# Fitting an antibody to a charged face of a CopG domain protein

How do you grip a surface where opposite charges sit side by side? Our target, a ribbon-helix-helix protein CopG domain-containing protein, presents glutamates beside arginines and lysines, with little hydrophobic surface among them. A side chain that attracts one residue may repel the next, and burying a charge means stripping away its water.

The target sequence is: MKTKSIRIPKDMMDAIELVEKEERIEESTARRKLIRIGFETYTGNLYKQGKITLREAARLLNLSQIETMNLFLDLGIKGNLDASDVLVSLDRFVTK

The starting antibody Fv is: VH: EVKLDETGGGLVQPGRPMKLSCVASGFTFSDKHMNWVRQSPEKGLEWVAQIRTKPRSYETYYSDSVKGRFTISRDDSKSSVYLQMNNLRAEDMGIYYCTSQDDYLDYWGQGTLVTVSA VL: DVVMTQTPLSLPVSLGDQASISCRSSQSLDVGAGEIDLHWYLQKPGQSPKLLIYKVSNRESGVPDRFSGSGSGTDFTLKISRVEAEDLGVYFCSQSTHFPSTFGGGTKLEIK

Here is the predicted structure of the unmutated complex.
């Protein structure tokens, strides 16, 4: 069973409608897209606070470590960078 | 067991109206957007109309081919969705299914046949 | 609306053969929502469409493991590893990422 019954406040319903209309996507797609953005931001904050590693964040997000670092850099999250995290980011520029 | 039971199809002359009904059971009807989808040999499966839940203000949406002629409505107390079809045309002929919607059209009825005879 | 194009339109097979059905969308179905809403339905004669595969690769309950789905972006495939008589009918792909939901034209799987 896939259906979840959740009460969503009006302002969040309005945000879903905005995404639906702007992108011409199904309501469920718009809802999941907004949740995904929130999950990415939340996971990035855990990484920034040092509560998880880049590898752990990548696993949670179902992304490669390179993709995860690029996402966090795009979000302005610089947190607990170390040499391995920097090498993952540099590897992006070398291999691409 | 989930059931969707369409009724109201039949033979109709061009330009005449017809109303389809669908009664649902086995799931929380009020939580689901409801759709009508039709099937014809010429066009295959074609989405027709959607009506949303109460938190979405029962908003309605229509394919361009039926806008202004068809009206979808629902009665959550009866677990029912309806399609009022006005000014029927030959291209409206086909089997009409009511469907429930999650991320996709998950439950389908058996369909009701609409024949438009010139 | 997003156009879904299925190939082939007719797929004659012998029982036990592998079958492969292609579905292409006119727009990417990956919109950053984490999942791709590309689904497969089977319609047997005299029946309504029945969900077979949802979200690219997930088998609906009761669907045998000889059915598998794959793909990303705009290109998707349904495979049947060993066709049985009960698999005959018309297969439809459908997308529900974009509004409105749209369907492929169907692929008739039939005995040659």
């Amino acid at each position: 069973m896939k259906t979840k019954s959740i009460r969503i406040p009006k302002d969040m319903m309005d945000a879903i409608e905005l995404v639906e209309k702007e992108e011409r996507i199904e309501e469920s797609t718009a809802r999941r897209k907004l949740i995904r953005i929130g999950f990415e931001t939340y996971t990035g904050n855990l990484y920034k606070q040092g509560k998880i590693t880049l590898r752990e964040a990548a696993r949670l997000l179902n992304l490669s470590q390179i993709e995860t670092m690029n996402l966090f850099l795009d979000l302005g999250i610089k947190g607990n960078l170390d040499a391995s995290d920097v090498l993952v980011s540099l590897d992006r520029f070398v291999t691409k | 067991e989930v059931k969707l039971d369409e009724t109201g199809g039949g033979l109709v002359q061009p330009g005449r109206p017809m109303k389809l009904s669908c009664v649902a059971s086995g799931f929380t009807f009020s939580d689901k957007h409801m759709n009508w989808v039709r099937q014809s040999p010429e066009k295959g499966l074609e989405w027709v109309a959607q009506i949303r839940t109460k938190p979405r203000s029962y908003e309605t949406y229509y394919s361009d081919s039926v806008k202004g002629r068809f009206t979808i409505s629902r009665d959550d107390s009866k677990s029912s969705v309806y399609l009022q079809m006005n000014n029927l045309r030959a291209e409206d002929m086909g089997i009409y299914y009511c469907t429930s919607q999650d991320d996709y059209l998950d439950y389908w009825g058996q369909g009701t046949l609409v024949t438009v005879s010139a | 609306d997003v156009v879904m194009t299925q190939t082939p339109l007719s797929l004659p097979v012998s029982l036990g053969d592998q079958a492969s059905i292609s579905c292409r969308s006119s727009q990417s179905l990956d919109v950053g929502a984490g999942e791709i809403d590309l689904h497969w339905y089977l319609q047997k004669p005299g029946q309504s469409p029945k969900l077979l595969i949802y979200k690219v690769s997930n088998r609906e309950s009761g669907v045998p493991d000889r059915f598998s789905g794959s793909g990303s972006g705009t290109d998707f495939t349904l495979k049947i590893s060993r066709v049985e008589a009960e698999d005959l009918g018309v297969y439809f792909c459908s997308q529900s990422t974009h509004f409105p939901s749209t369907f492929g034209g169907g692929t008739k799987l039939e005995i040659k």

Every structure and binding change here is a computer prediction, not an observation. H: and L: mark the antibody's heavy and light chains, target residues have no prefix, and numbering runs sequentially along each chain. Each step is compared with the incumbent, the best design so far.

## Step 1: L:F99Y

Put simply, L:F99Y is predicted to leave binding about as it was. In CDR-L3, the phenylalanine lies against I25 and E26 while its backbone hydrogen-bonds to R24. Tyrosine keeps those bonds and rests on R24 and I25, while H:Q101 loses a hydrogen bond to E26. Either ring seems to serve, and phenylalanine stays.

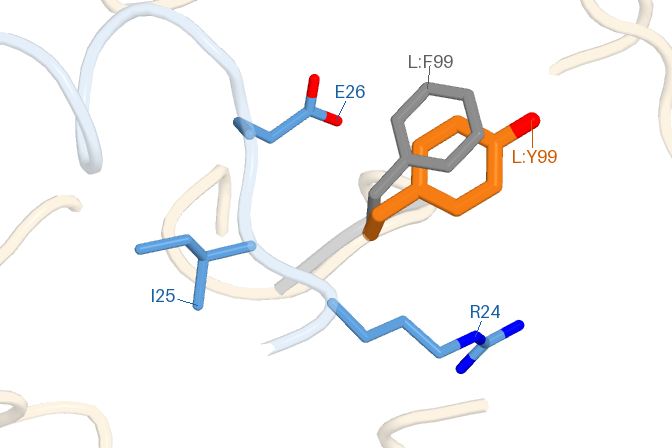
L:F99Y beside R24, I25 and E26, with the old side chain gray, the new one orange and target residues blue. Only one of the repeated predictions is pictured each time, with dashes for its possible hydrogen bonds; the description keeps to bonds found in a majority of the models.

## Step 2: L:V31P

Grafting L:V31P onto the incumbent loosens its predicted grip. This CDR-L1 valine hydrogen-bonds to K33 through its backbone. Proline lacks an amide hydrogen and restricts the backbone, so it may distort the loop. The variant has no reliable modelled pose to confirm that, and valine stays.

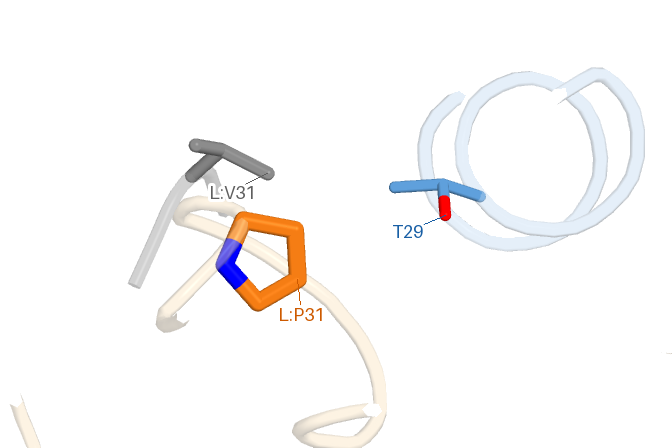
L:V31P with target residue T29.

## Step 3: H:H33Y and H:Q101R

Here is the call for H:H33Y with H:Q101R: predicted binding is flat. In CDR-H1, tyrosine keeps the histidine's contact with E27 but loses its hydrogen bond. In CDR-H3, arginine gives up the glutamine's bond to E26 and finds no lasting partner. A positive charge near glutamates need not form a salt bridge. Neither change is kept.

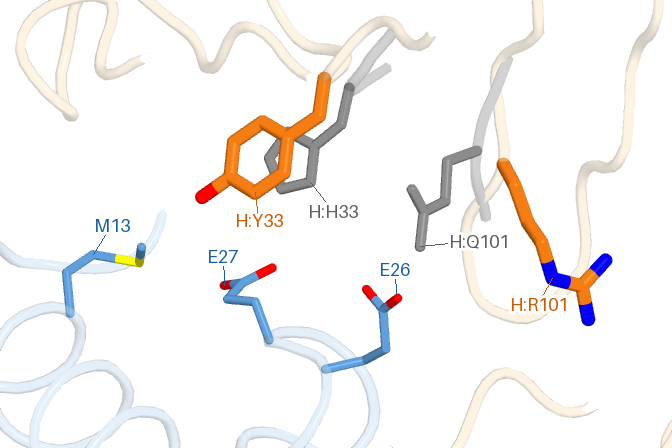
H:H33Y and H:Q101R with M13, E26 and E27.

## Step 4: H:D103Y and H:Y107F

The pair H:D103Y and H:Y107F seems not to matter for predicted binding. Both are in CDR-H3. Position 103 trades a salt bridge with R32 for contact with S28, while 107 stays clear of the target. L:S101 also loses a hydrogen bond to E26. The new contact may offset the losses, and the incumbent stands.

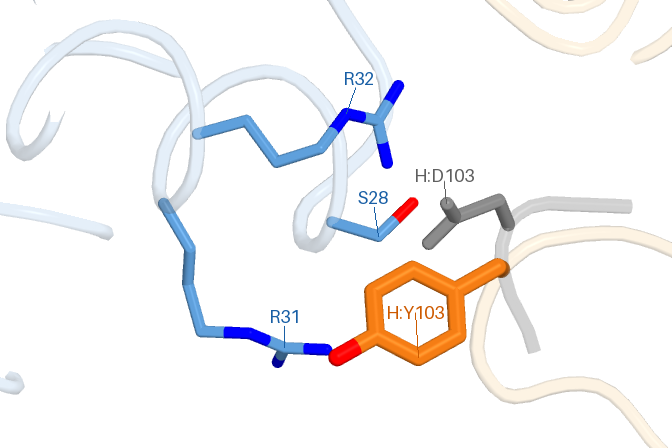
H:D103Y with S28, R31 and R32.

## Step 5: L:E35Q and L:Y54N

With L:E35Q and L:Y54N on the binder, computed binding is level with the incumbent. The CDR-L1 glutamate's salt bridge to R32 dwindles to a glancing contact. Framework position 54 loses its faint touch on K2, and H:D31 drops a hydrogen bond to S5. We keep neither change.

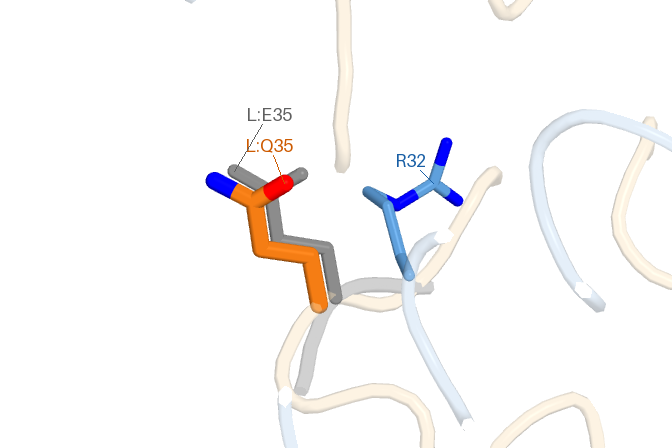
L:E35Q with target residue R32.

## Step 6: L:E35Q

Put simply, L:E35Q alone leaves the binder sticking much as before in the model. Again the bridge to R32 goes, this time along with hydrogen bonds from H:Q101 and L:S101 to E26. In the incumbent, R32 also pairs with H:D103 and L:D37, which may make this bridge redundant. Glutamate stays.

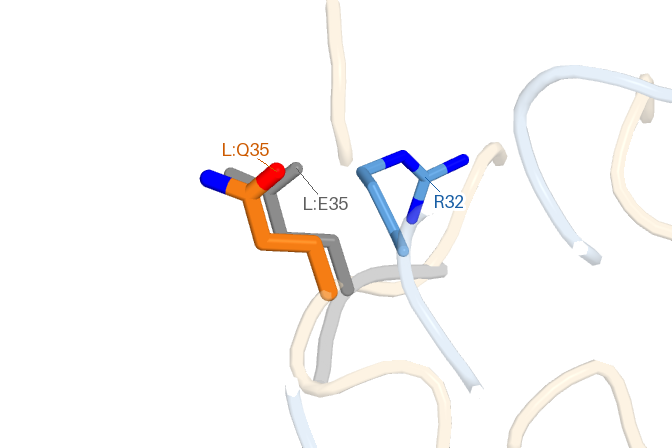
The single change L:E35Q beside R32.

## Step 7: H:K32R and H:R56G

Adding H:K32R and H:R56G weakens the incumbent's predicted hold. H:K32, in CDR-H1, has no stable target contact. H:R56, in CDR-H2, lies against M13 and E27 and forms salt bridges with E20 and E27. Glycine can do none of that, making it the likelier culprit, but the changes come together and the resulting pose is too uncertain to read. Both are dropped.

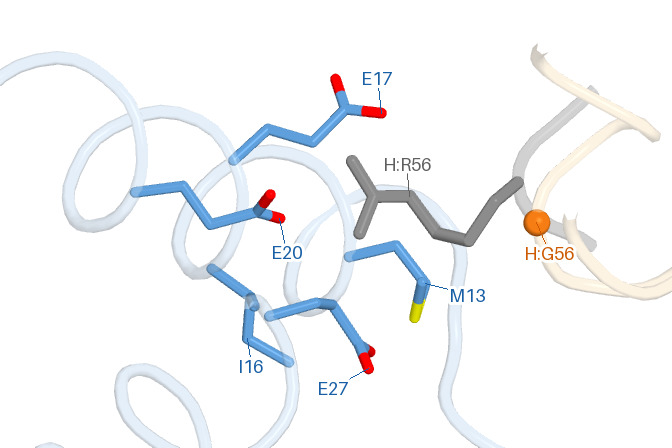
H:R56G with M13, I16, E17, E20 and E27.

## Step 8: H:D102L

The call for H:D102L is no real change in predicted binding. This CDR-H3 aspartate touches T3 and hydrogen-bonds to it. Leucine keeps only the touch, and the bond from H:D31 to S5 also disappears. These polar links to the target's N-terminus appear to contribute little. Aspartate stays.

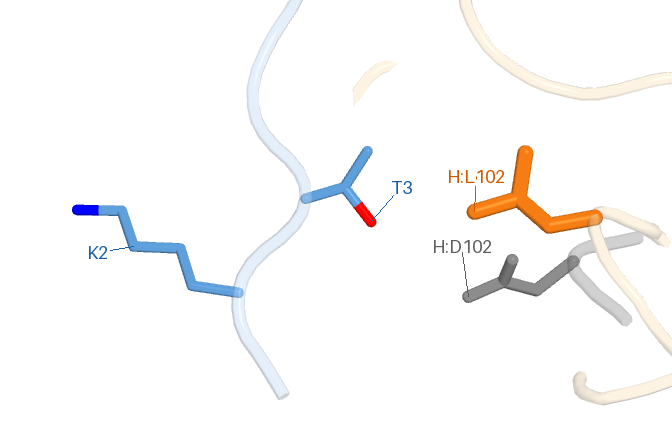
H:D102L with K2 and T3.

## Step 9: L:F99D

L:F99D seems to hurt binding in the model. No dependable pose emerges, so we must reason from the old contacts. Aspartate removes the ring lying on I25 and E26 and puts a negative charge near E26. Since tyrosine is tolerated here, a large uncharged surface is plausibly what the spot needs. We keep phenylalanine.

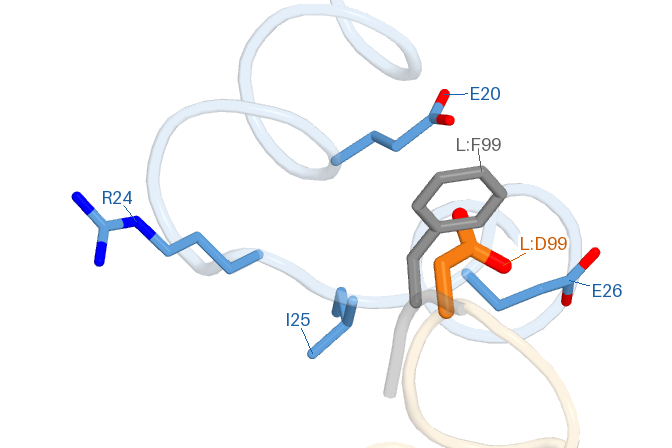
L:F99D with E20, R24, I25 and E26.

## Step 10: H:E59G

H:E59G on the binder gives predicted binding on a par with the incumbent. This CDR-H2 glutamate sits near the like-charged E17. Glycine removes that apparent repulsion but makes no contact of its own, and H:D31 again loses S5. Perhaps water already screens the two charges. The change is not kept.

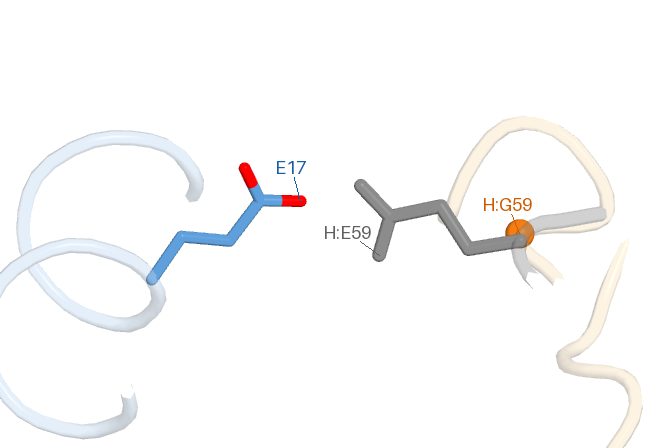
H:E59G with target residue E17.

## Step 11: L:T97D

Put simply, L:T97D is predicted to make this binder stick more tightly. The CDR-L3 threonine uses its backbone to hydrogen-bond with E26 and T29. Aspartate preserves the backbone bond to E26, hydrogen-bonds to T29 and nestles against it, and adds a salt bridge to R32. H:D31 loses its bond to S5.

The likely advantage is that a short carboxylate, held by an already anchored backbone, can serve both a hydroxyl and an arginine. This design becomes the incumbent.

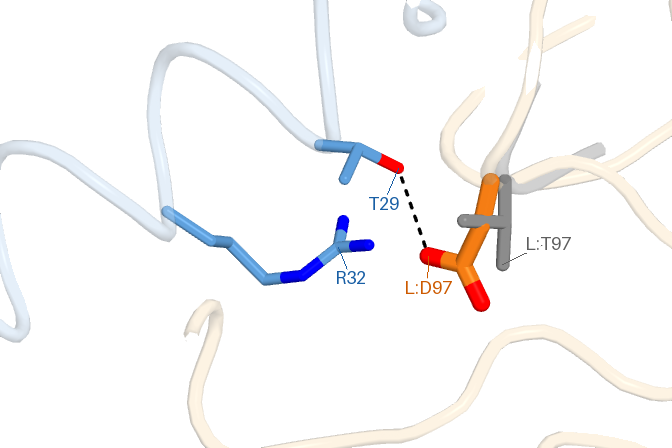
L:T97D with T29 and R32.

## Step 12: H:P55N and L:S101K

Grafting H:P55N and L:S101K onto the incumbent leaves its modelled grip about the same. Position 55, in CDR-H2, goes from grazing M13 to grazing R7 as well. In CDR-L3, lysine replaces the serine's side-chain hydrogen bond to E26 with a salt bridge and close contact, keeping the backbone bond.

But H:Q101 and L:F99 both lose E26, and H:D103 shifts from R32 to R31 and S28. It looks like an even exchange, and neither change is carried forward.

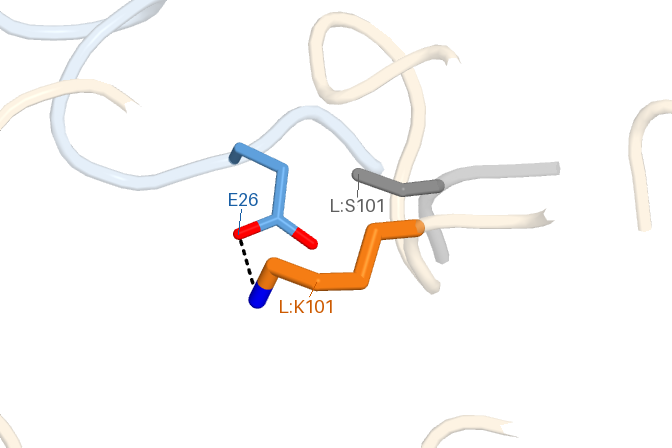
L:S101K with target residue E26.

## Step 13: H:R52K and H:Y104D

Here is the call for H:R52K with H:Y104D: predicted binding is up. In CDR-H2, lysine keeps the arginine's salt bridge to E20. In CDR-H3, the tyrosine has no persistent contact in the incumbent, and aspartate only brushes M1 and T3.

The larger differences are next door. H:R56 gains contact and a salt bridge with E17, H:D103 switches from R32 to R31, and H:Q101 lets go of E26. The slimmer lysine may give H:R56 room, but we cannot divide the credit. Both changes join the incumbent.

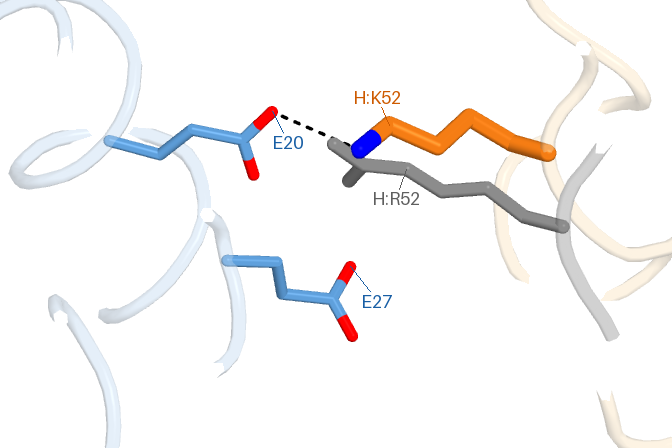
H:R52K with E20 and E27.

## Step 14: H:R56V and H:L105M

H:R56V with H:L105M seems to hurt predicted binding, and by a large margin. H:R56 now bridges E17, E20 and E27 and lies against M13 and E17, despite the like-charged K21 nearby. Valine merely skims M13, E17 and E27. Position 105, in CDR-H3, makes no steady contact with either side chain.

H:K52 picks up E27, and H:D102 and H:D103 bond to S28, while H:D103 loses R31. As with glycine earlier, losing a long cation among glutamates is the probable cause, though neither change is tested alone. The incumbent stands.

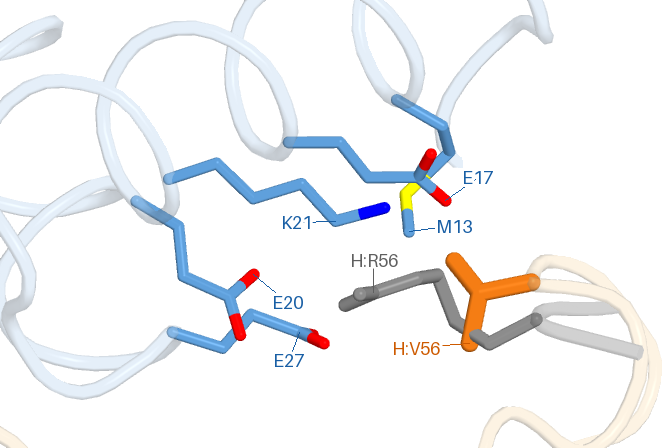
H:R56V with M13, E17, E20, K21 and E27.

## Step 15: H:L105H

With H:L105H on the binder, computed binding is up on the incumbent. Neither leucine nor histidine holds on to the target, so direct contacts do not explain this. However, H:D103 now lies against R32 and regains its salt bridge there while keeping R31. Histidine may act by adjusting the shape of CDR-H3. We carry it forward.

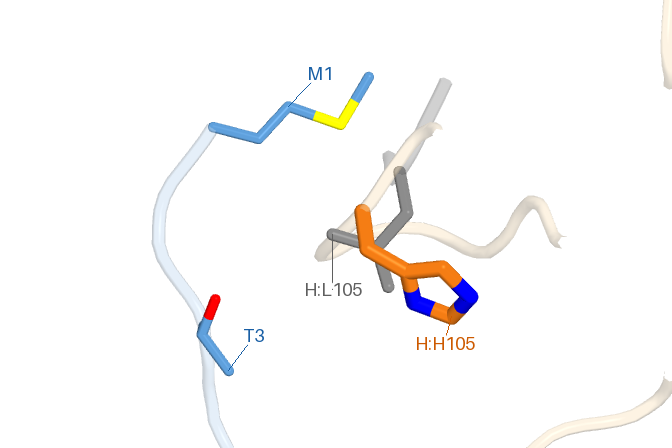
H:L105H with M1 and T3.

## Step 16: H:Q101H

Put simply, H:Q101H leaves predicted binding where it is. The glutamine no longer engages the target, and neither does histidine. L:D37 gains a hydrogen bond to T29 while H:D103 loses its snug contact with R32, shifts that may cancel. Glutamine stays.

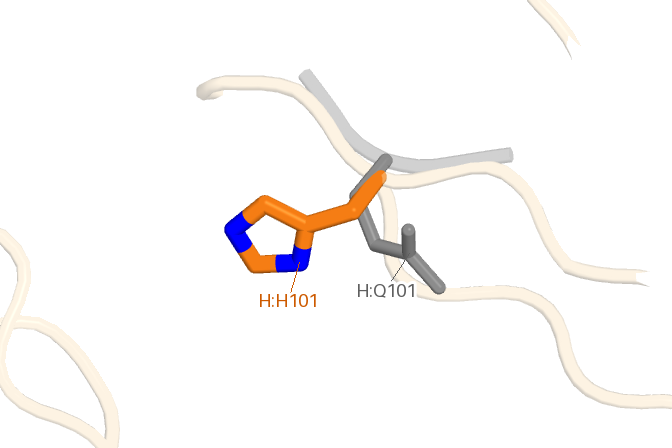
H:Q101H, with no target residue close enough to be drawn.

## Step 17: L:Y54S

Putting L:Y54S into the incumbent leaves its predicted grip essentially unchanged. Neither side chain at this framework position has a lasting target contact. H:D103 fits less closely against R32 and L:E35 loses its bridge to it, apparently at little cost. The incumbent is retained.

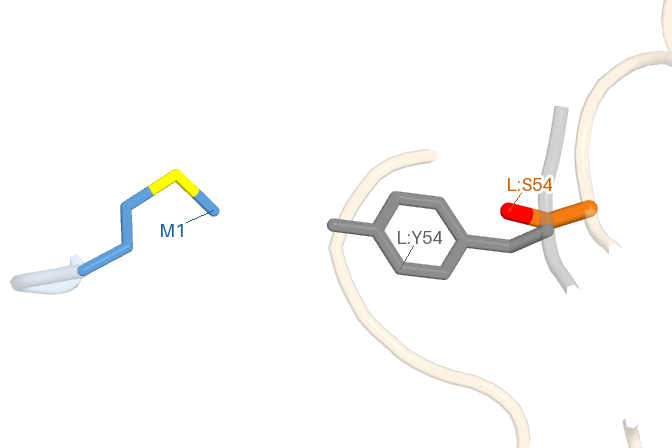
L:Y54S with target residue M1.

## Step 18: L:D37A and L:Y54S

The call for L:D37A with L:Y54S is that predicted binding rises. In CDR-L1, alanine gives up a salt bridge and only grazes R32, while serine 54 remains out of contact. L:E35 also loses its bridge to R32. Meanwhile L:K55 settles against R32 despite their like charges, and H:K52 gains a bridge to E27.

Because L:Y54S alone is neutral, L:D37A appears to make the difference, at least alongside serine. R32 still has L:D97 and H:D103, so removing another carboxylate may ease crowding of negative charge or the cost of shedding water. Both changes are kept.

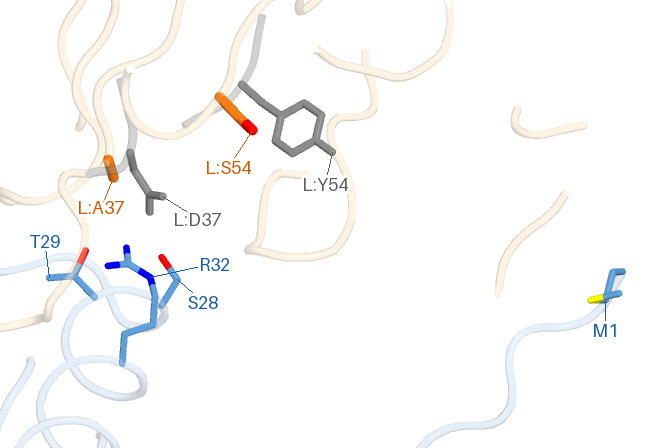
L:D37A and L:Y54S with M1, S28, T29 and R32.

## The resulting design

This last incumbent is the best design overall. It carries H:R52K, H:Y104D, H:L105H, L:D37A, L:Y54S and L:T97D, and is predicted to bind far better than the start, with a confidently modelled interface.

Its sequence is: VH: EVKLDETGGGLVQPGRPMKLSCVASGFTFSDKHMNWVRQSPEKGLEWVAQIKTKPRSYETYYSDSVKGRFTISRDDSKSSVYLQMNNLRAEDMGIYYCTSQDDDHDYWGQGTLVTVSA VL: DVVMTQTPLSLPVSLGDQASISCRSSQSLDVGAGEIALHWYLQKPGQSPKLLISKVSNRESGVPDRFSGSGSGTDFTLKISRVEAEDLGVYFCSQSDHFPSTFGGGTKLEIK

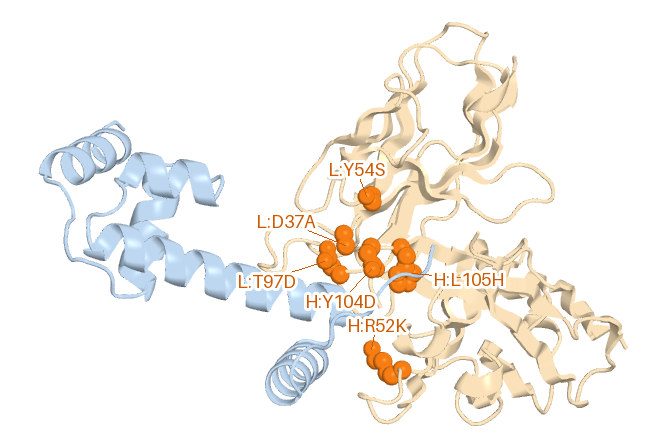
The whole final complex, with the target pale blue, the binder pale orange and side chains that differ from the start as orange spheres.

## What this target wants

At E17, E20 and E27, the predictions favor long positive side chains: arginine at H:56, which also covers M13, and lysine at H:52, whose gain comes paired with H:Y104D. Both designs that shorten H:56 fare worse.

At T29, R31 and R32, they favor a few well-placed carboxylates, above all aspartate at L:97. H:D103 bridges both arginines, with histidine at H:105 possibly positioning it, and H:D102 also reaches R31. More acid is not automatically better: L:E35's charge is dispensable, and alanine is preferred at L:37 alongside serine at L:54.

Along R24, I25 and E26, they favor an aromatic ring at L:99 and the hydrogen bonds of the CDR-L3 backbone. They argue against aspartate at L:99, and against proline at L:31, where the backbone holds K33. Finally, avoid judging a change by its salt bridges alone, since the predicted gains here also involve how neighbouring residues settle.